# Mutating a nanobody against a Verrucomicrobiota anti-sigma factor

The target is an anti-sigma factor from Verrucomicrobiota, or possibly one domain of it. The site lies mostly on β-strands and mixes aromatic and aliphatic side chains with several charged ones.

Target sequence: MASSDQHTVKPWLDAKLDFAPVVVDLASDGFPLVGGRLDYLDNRPVAALVYQRRKHFINVFAWPAESGTTGTTKTMTRQGYHLLHWVNSDINYWAVSDISDNELQTFKRSFEQQIPPH

Starting nanobody (VHH): QVQLVESGGGLVQAGGSLRLSCAASGSVSSILSVGWYRQAPGKERELVAAIHLIIDLTYYADSVKGRFTISRDNAKNTVYLQMNSLKPEDTAVYYCAADLVTTIPRYWGQGTQVTVSS

Backbone model:
């Protein structure tokens, strides 16, 4: 679904998933929401959110982590893409983009400010 | 712009094997994931298997786990579906689809027919 409106994208994903993903527009931080899709990773359906940074895109994948899963943010570069993997509030997150690593870290901080505490 | 071409379909006896190929061309470096879908007459299109080319995680539908294997050859820009122990209920048109970092709409191939006789 292509939409910059988080109040359209979130209910659409909520209806298709067994968890409630965080869906926020970050245009005020320079990362406008472009839309979302249902995707499939690690043998389950996941939320995929698409953000834009100038001429580049950021894909964020989210799905429930096993209870008690913790860890530091893991970074890697693969095939010209930077990847970030982290867990926050029992949700696995992956961010994938060809923007600079510094900008992807800035995106992660902006995105994480919108995650409800717990 | 991405184009996907499936091949490898055909008629096979129950218990047999086929390997489907999904060859990608165009802006192939922007492909994040490839999925194999199937659609039998009178049924909805369903996801059978998927591979995320950057994160390197896979998905299989319960109906095909242990029988089907998705794999890739990056040098040929090709994703494969190895289908073993085929059953008549696997009869369908099989489609590959790609999700790109740059777009929300999924790209689709034209499909290849798989027919499993008893």
């Amino acid at each position: 679904m292509a939409s910059s409106d988080q109040h359209t994208v979130k209910p659409w994903l909520d209806a298709k998933l067994d968890f409630a993903p965080v869906v926020v527009d970050l245009a005020s931080d320079g990362f406008p929401l472009v839309g979302g899709r249902l995707d499939y990773l690690d043998n389950r359906p996941v939320a995929a959110l698409v953000y834009q940074r100038r001429k580049h895109f950021i894909n964020v994948f989210a799905w429930p982590a096993e209870s008690g899963t913790t860890g530091t943010t893991k970074t890697m570069t693969r095939q010209g893409y930077h990847l970030l993997h982290w867990v926050n509030s029992d949700i696995n997150y992956w961010a994938v983009s060809d923007i600079s690593d510094n900008e992807l870290q800035t995106f992660k901080r902006s995105f994480e400010q919108q995650i409800p505490p717990h | 712009q991405v184009q996907l071409v499936e091949s490898g379909g055909g008629l096979v006896q129950a218990g047999g094997s086929l390997r489907l190929s999904c060859a990608a061309s165009g802006s192939v470096s922007s492909i994040l994931s490839v999925g194999w879908y199937r659609q039998a007459p009178g049924k909805e299109r369903e996801l059978v298997a998927a591979i995320h080319l950057i994160i390197d995680l896979t998905y299989y539908a319960d109906s095909v786990k242990g029988r089907f294997t998705i794999s890739r050859d990056n040098a040929k820009n090709t994703v494969y579906l190895q289908m073993n122990s085929l059953k008549p209920e696997d009869t369908a048109v099989y489609y590959c689809a790609a999700d790109l970092v740059t777009t929300i709409p999924r790209y689709w191939g034209q499909g290849t027919q798989v027919t499993v006789s008893s």

All structures and binding outcomes here are computed, not measured. Numbering runs sequentially along each chain and follows no antibody scheme.

At the start, the binder's CDR2 lies against target L41, F61, Y81, L83, W94 and V96, while CDR3 reaches target R37, F57 and the N-terminus. CDR1 meets target N59 and Y81. Each design mutates the parent, the best binder so far, and is compared with it.

## T58V

In our computational screen, T58V is predicted to leave binding about unchanged. This CDR2 position forms backbone-to-backbone hydrogen bonds with target D42 and N43. Valine keeps both, which suggests that the threonine hydroxyl is dispensable. Some CDR3 contacts shift, and the parent stays.

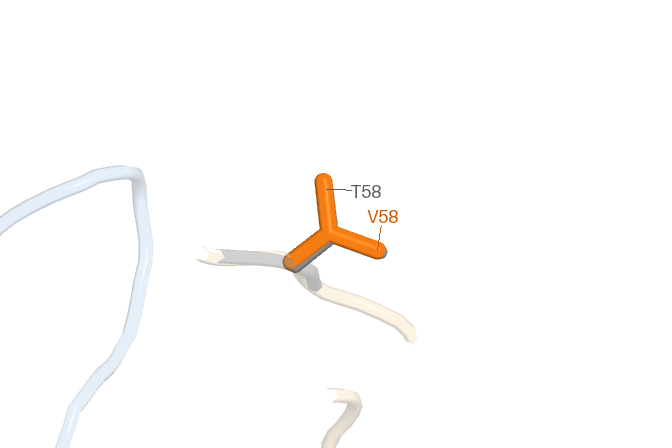
T58V, with the old side chain gray and the new one orange; target residues, blue in close-ups, are too distant to be drawn here. The close-ups each come from a single predicted structure, whose polar contacts are dashed; the description keeps to bonds found in a majority of the models.

## T103S and I104P

The predicted effect of T103S with I104P, judged against the parent, is an improvement. In CDR3, T103 has no stable contact, whereas S103 rests against target R37 and hydrogen-bonds to it. P104 retains target M1 and A2 but gives up G35 and V50. The new bond may help, as may a loop stiffened by proline, but the two cannot be separated. This design becomes the parent.

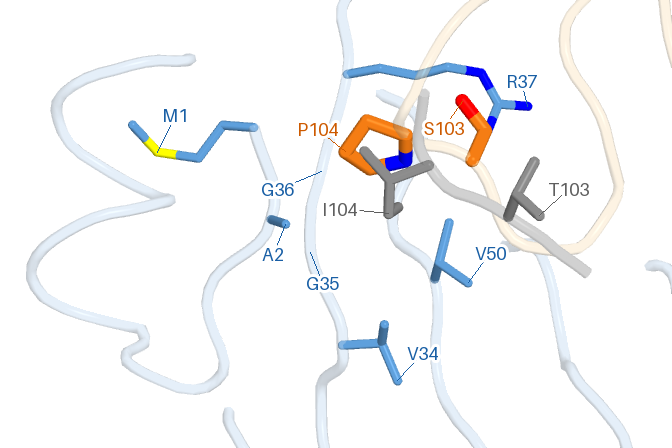
T103S and I104P with target M1, A2, G35, R37 and V50.

## I54L, I55S, L57F and R106G

Summed up briefly, the prediction for I54L, I55S, L57F and R106G is much worse. In CDR2, L54 only grazes the surface that isoleucine covers, and S55 keeps target W94 but loses F61 and V96. Binder F57 retains leucine's partners, while G106 in CDR3 drops a marginal contact. Poorer hydrophobic packing by CDR2 is a plausible cause. The parent stays.

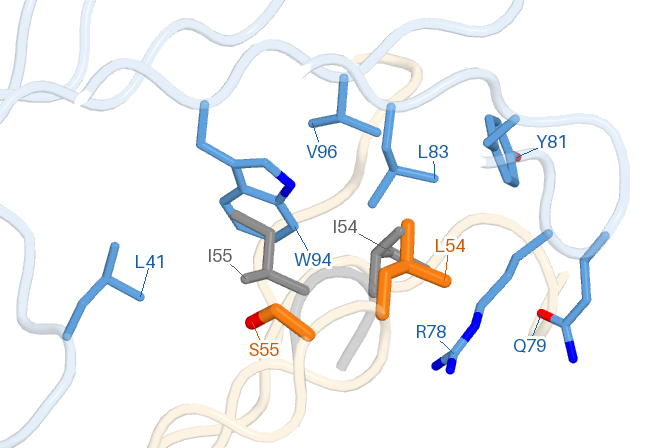
I54L and I55S with target L41, Y81, L83, W94 and V96.

## S33Y

The S33Y variant's predicted affinity sinks far below the parent's. S33 in CDR1 just brushes target D39, and with tyrosine there the binder cannot be placed reliably. The ring may be too bulky for the space, though there are no new contacts to confirm this. Serine is kept.

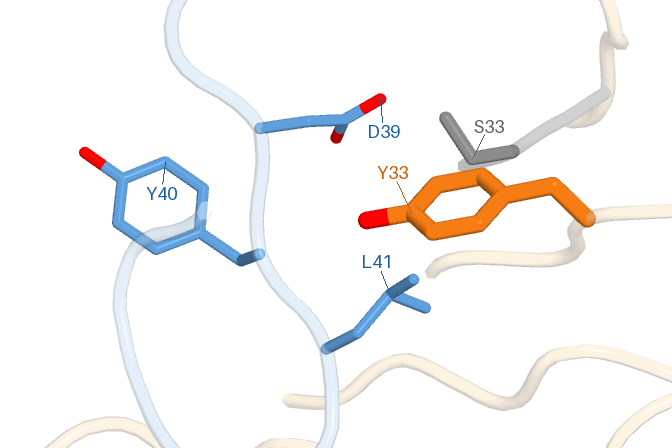
S33Y with target D39, Y40 and L41.

## V101I and S103D

V101I with S103D is predicted to weaken binding greatly. In the parent's CDR3, V101 lies against target F57 and Y81 and bonds through its backbone to target N59, while S103 bonds to target R37. Aspartate might seem a natural partner for that arginine, yet the variant has no dependable binding mode, leaving the cause unresolved. Neither mutation is kept.

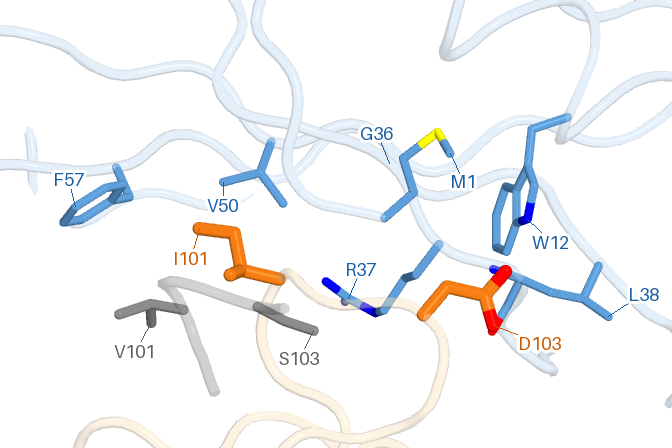
V101I and S103D laid onto the parent's pose, with target R37, L38, V50 and F57.

## L53F and I55V

Against the parent, the computed effect of L53F with I55V is a large reduction in binding. F53 finds no lasting partner. V55, one carbon smaller than isoleucine, holds target W94 but loses F61, V96 and the backbone bond to R78. Binder T58 also loses both backbone bonds, suggesting that CDR2 as a whole seats less well. The parent stays.

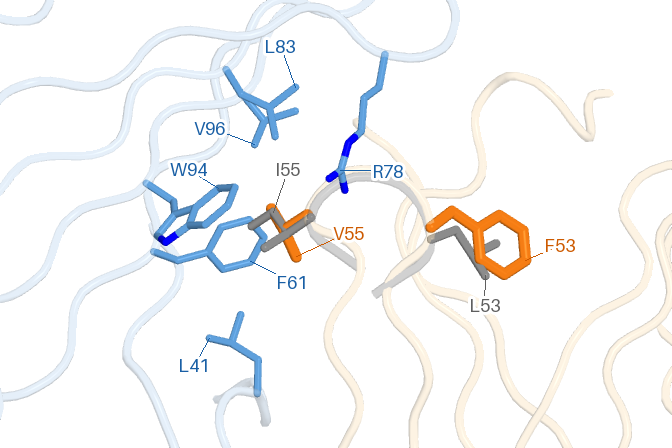
L53F and I55V with target F61, R78, W94 and V96.

## I54D, I55N, P104S and R106L

In short, the prediction for I54D, I55N, P104S and R106L is far worse. No trustworthy complex emerges. The two CDR2 isoleucines normally cover target F61, Y81, L83, W94 and V96, where burying charged or polar groups would probably be costly. The two CDR3 mutations may also contribute. All four are dropped.

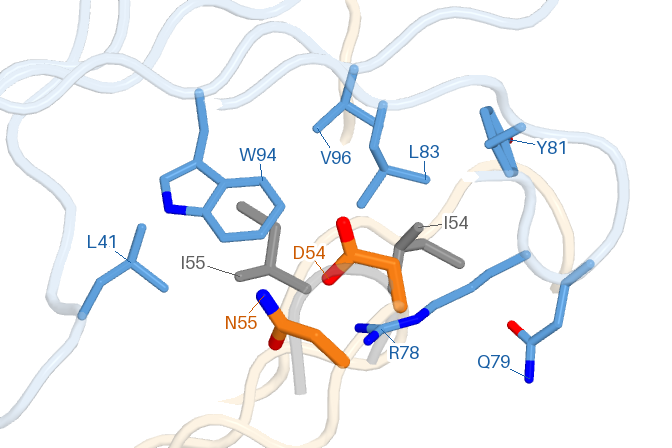
I54D and I55N laid onto the parent's pose, with target Y81, L83, W94 and V96.

## I54F, I55L, S103T and P105L

With I54F, I55L, S103T and P105L, modelled affinity falls far below the parent's. F54 loses target Q79 and L83, L55 trades target F61 and V96 for L41, and neither keeps its backbone bond to target R78. In CDR3, T103 lets go of target R37 and L105 makes no stable contact. Hydrophobic character in CDR2 does not suffice here, although no single mutation can be blamed. The parent stays.

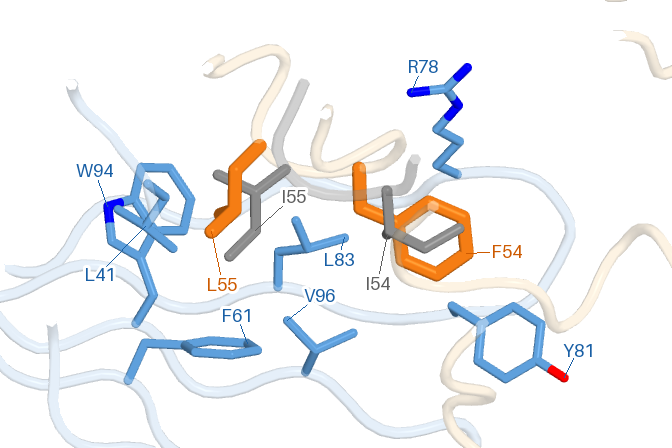
I54F and I55L with target L41, F61, Y81, W94 and V96.

## I54Y

Our screen predicts that I54Y leaves binding about the same. Tyrosine keeps the backbone bond to target R78 and lies against R78 and Y81, giving up target Q79, L83 and V96. Binder I55 loses its own bond to that arginine. Position 54 appears to tolerate a ring, but the mutation is not adopted in this step.

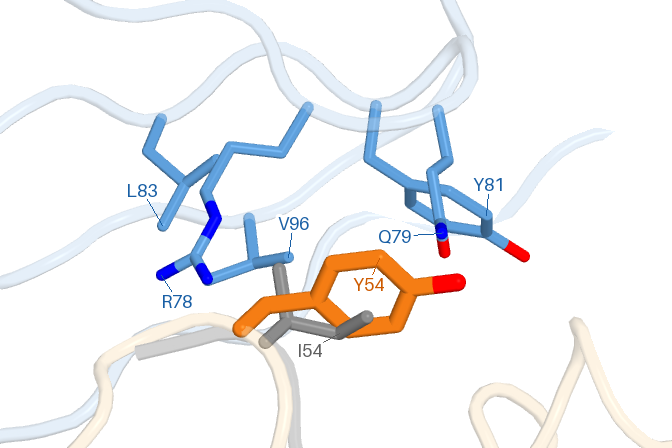
I54Y with target R78, Q79, Y81, L83 and V96.

## L53K

The predicted effect of L53K, relative to the parent, is a large reduction. Leucine only skims target Q79, and lysine likewise skims Q79 and Y81, so local contacts do not explain the result. Farther away, binder Y59 loses target R44, and binder V101 loses target F57 and N59, hinting at a shifted fit. The parent stays.

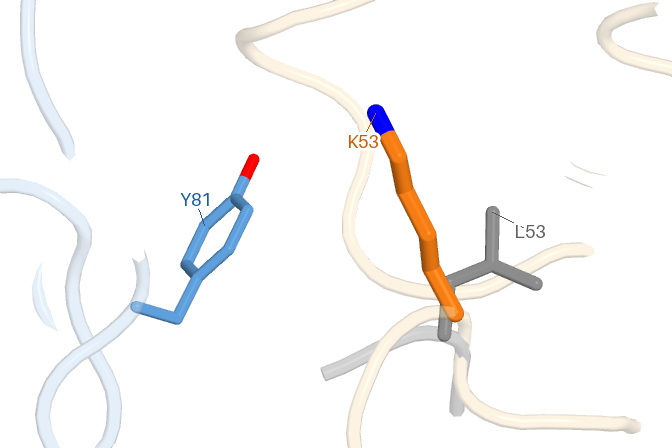
L53K near target Y81, with the old binder laid onto the new pose.

## I54L

In a word, the prediction for I54L is neutral. Leucine preserves the backbone bond to target R78, though its packing narrows to target Y81. The steep drop in the earlier design containing I54L therefore probably comes from the accompanying mutations or their combination. The parent is unchanged.

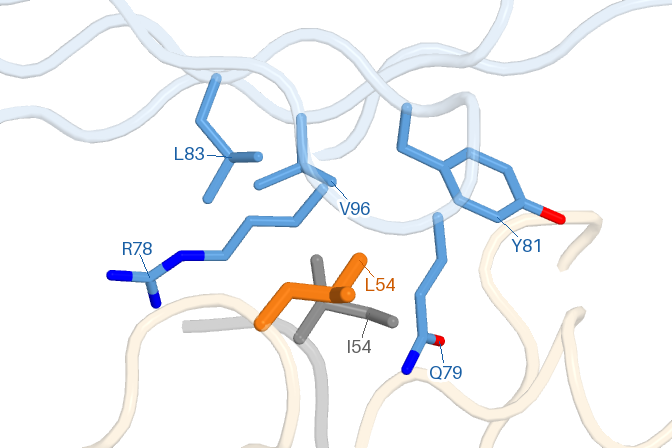
I54L with target R78, Q79, Y81, L83 and V96.

## D99Y and S103V

With D99Y and S103V, expected affinity stays roughly level with the parent's. Y99 still leans on target R37, losing the salt bridge but also the nearby like charge of target D39. V103 leaves that arginine for target A2, V34 and V50. These CDR3 gains and losses may cancel, and neither mutation carries forward.

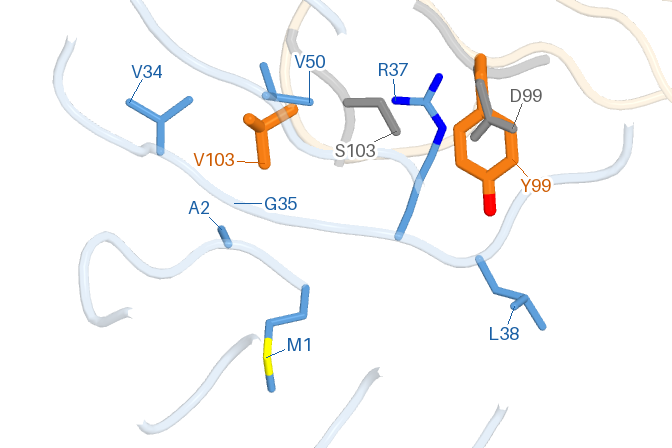
D99Y and S103V with target A2, V34, R37 and V50.

## S33E, L53P, T102L and S103Q

Together, S33E, L53P, T102L and S103Q are predicted to weaken binding sharply. The variant has no reliable placement, so any explanation is tentative. Glutamate could repel target D39, proline could distort CDR2, and the CDR3 mutations replace residues that touch target F57 and R37. The parent stays.

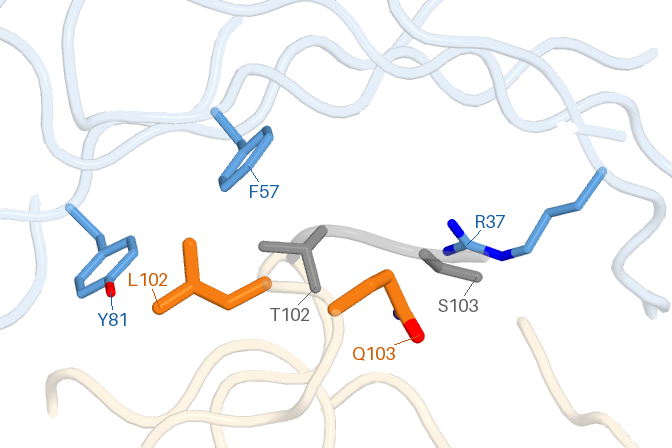
T102L and S103Q with target R37, F57 and Y81.

## L32A and D56F

Judged against the parent, L32A with D56F brings a large reduction in predicted binding. L32 in CDR1 sits against target N59 and Y81, and alanine holds neither. F56 in CDR2 gains packing against target R78, but binder H52 loses target F61. A gap left at position 32 is a reasonable explanation, though D56F may share responsibility. Both are dropped.

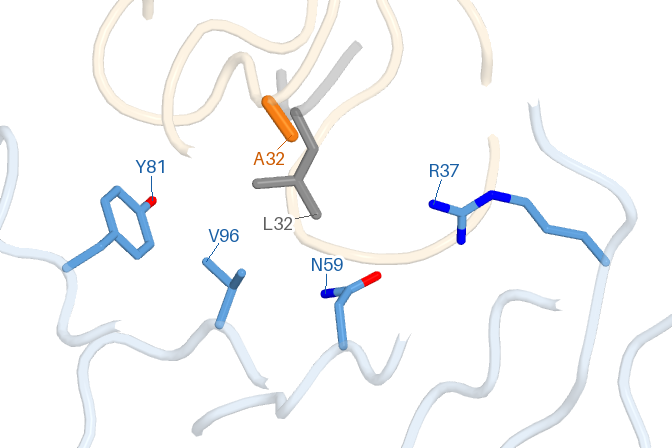
L32A with target R37, N59, Y81 and V96.

## A50L, L53F, Y59T and D99P

The one-word prediction for A50L, L53F, Y59T and D99P is worse. In CDR2, L50 gains target Y40, F53 has no stable partner, and T59 loses target R44 while bonding to the backbone of N43. P99 forfeits the salt bridge to target R37. Binder H52 gains hydrogen bonds, but T58 loses its backbone pairing with target D42 and N43. The losses seem to outweigh the gains, and the parent stays.

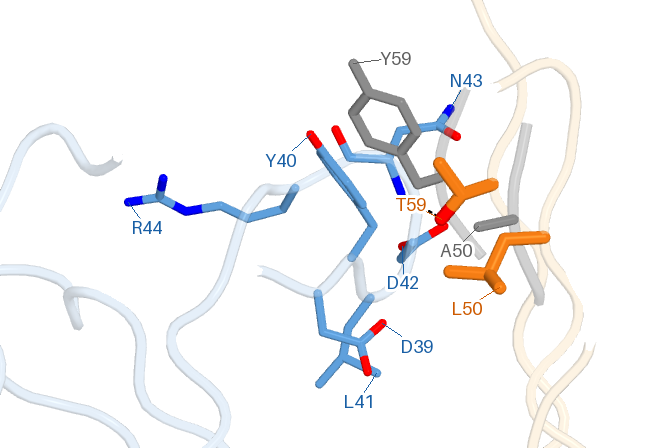
A50L and Y59T with target Y40, D42, N43 and R44.

## L32M, L53K, I54Y and P105A

With L32M, L53K, I54Y and P105A, predicted affinity rises above the parent's. The longer, flexible M32 keeps target N59 and exchanges Y81 for F61 and V96. Y54 covers target Y81, L83 and V96 and retains the backbone bond to R78. K53 and A105 make no lasting contact, while binder H52 gains hydrogen bonds to target D39 and the Y40 backbone.

Alone, I54Y is predicted to be neutral and L53K very harmful, so context matters. Methionine reaching into the hydrophobic patch may make the difference, but no design isolates it. All four mutations enter the new parent.

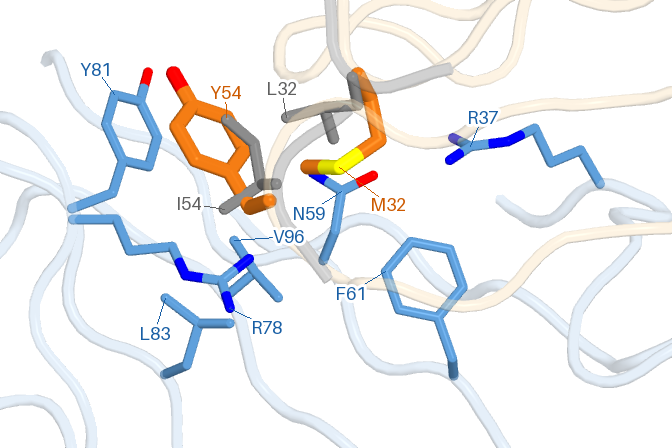
L32M and I54Y with target N59, F61, R78, Y81, L83 and V96.

## H52N

In our computational screen, H52N is predicted to strengthen binding. At this CDR2 position, asparagine stays against target L41 but loses F61 and the hydrogen bonds to target D39 and Y40. Binder S33 now bonds to target D39 instead, and binder L57 gains packing against target L41. The smaller side chain may let its neighbours settle better, since its own contacts do not explain the gain. The mutation is kept.

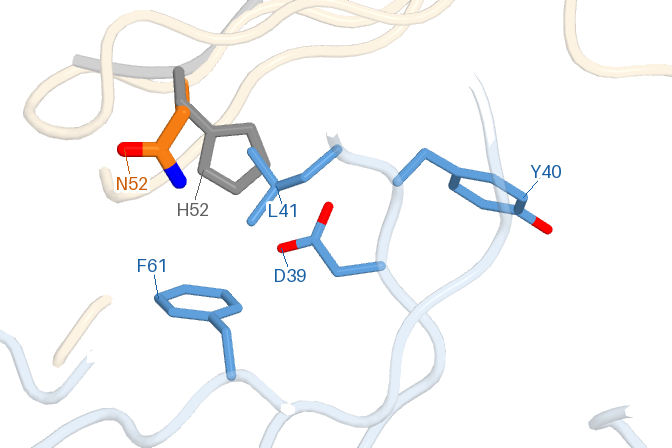
H52N with target D39, Y40, L41 and F61.

## The resulting nanobody

The best design carries L32M, H52N, L53K, I54Y, T103S, I104P and P105A. It is predicted to bind far better than the start, with a confidently modelled interface.

Final sequence: QVQLVESGGGLVQAGGSLRLSCAASGSVSSIMSVGWYRQAPGKERELVAAINKYIDLTYYADSVKGRFTISRDNAKNTVYLQMNSLKPEDTAVYYCAADLVTSPARYWGQGTQVTVSS

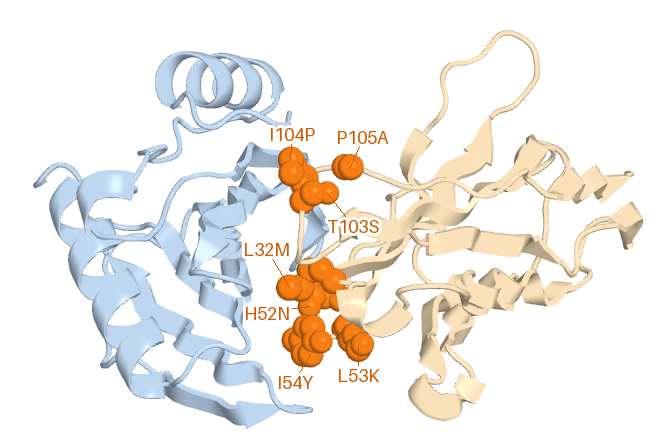
The whole final complex, with the target pale blue, the binder pale orange and side chains that differ from the start as orange spheres.

## What this target wants from a binder

The predictions favor close hydrophobic cover of target L41, F61, Y81, L83, W94 and V96, supplied by binder M32, Y54, I55 and L57. Position 54 accepts isoleucine, leucine or tyrosine. Isoleucine is the safest choice at 55: every design replacing it fares much worse, though each has other mutations too.

Around that core, they favor preserving the backbone bonds from binder T58 to target D42 and N43, from binder Y54 to target R78, and from binder V101 to target N59. Asparagine is preferred to histidine at binder position 52, with the small S33 bonding to target D39. In CDR3, S103 and P104 are favored as a pair, although the serine's bond to target R37 is absent from the final interface, where binder D99 holds that arginine.

The predictions argue against tyrosine at binder position 33 and against L53K on its own. Less certainly, because these come only in combinations, they discourage glutamate at 33, alanine at 32, and small polar or charged side chains at 54 and 55.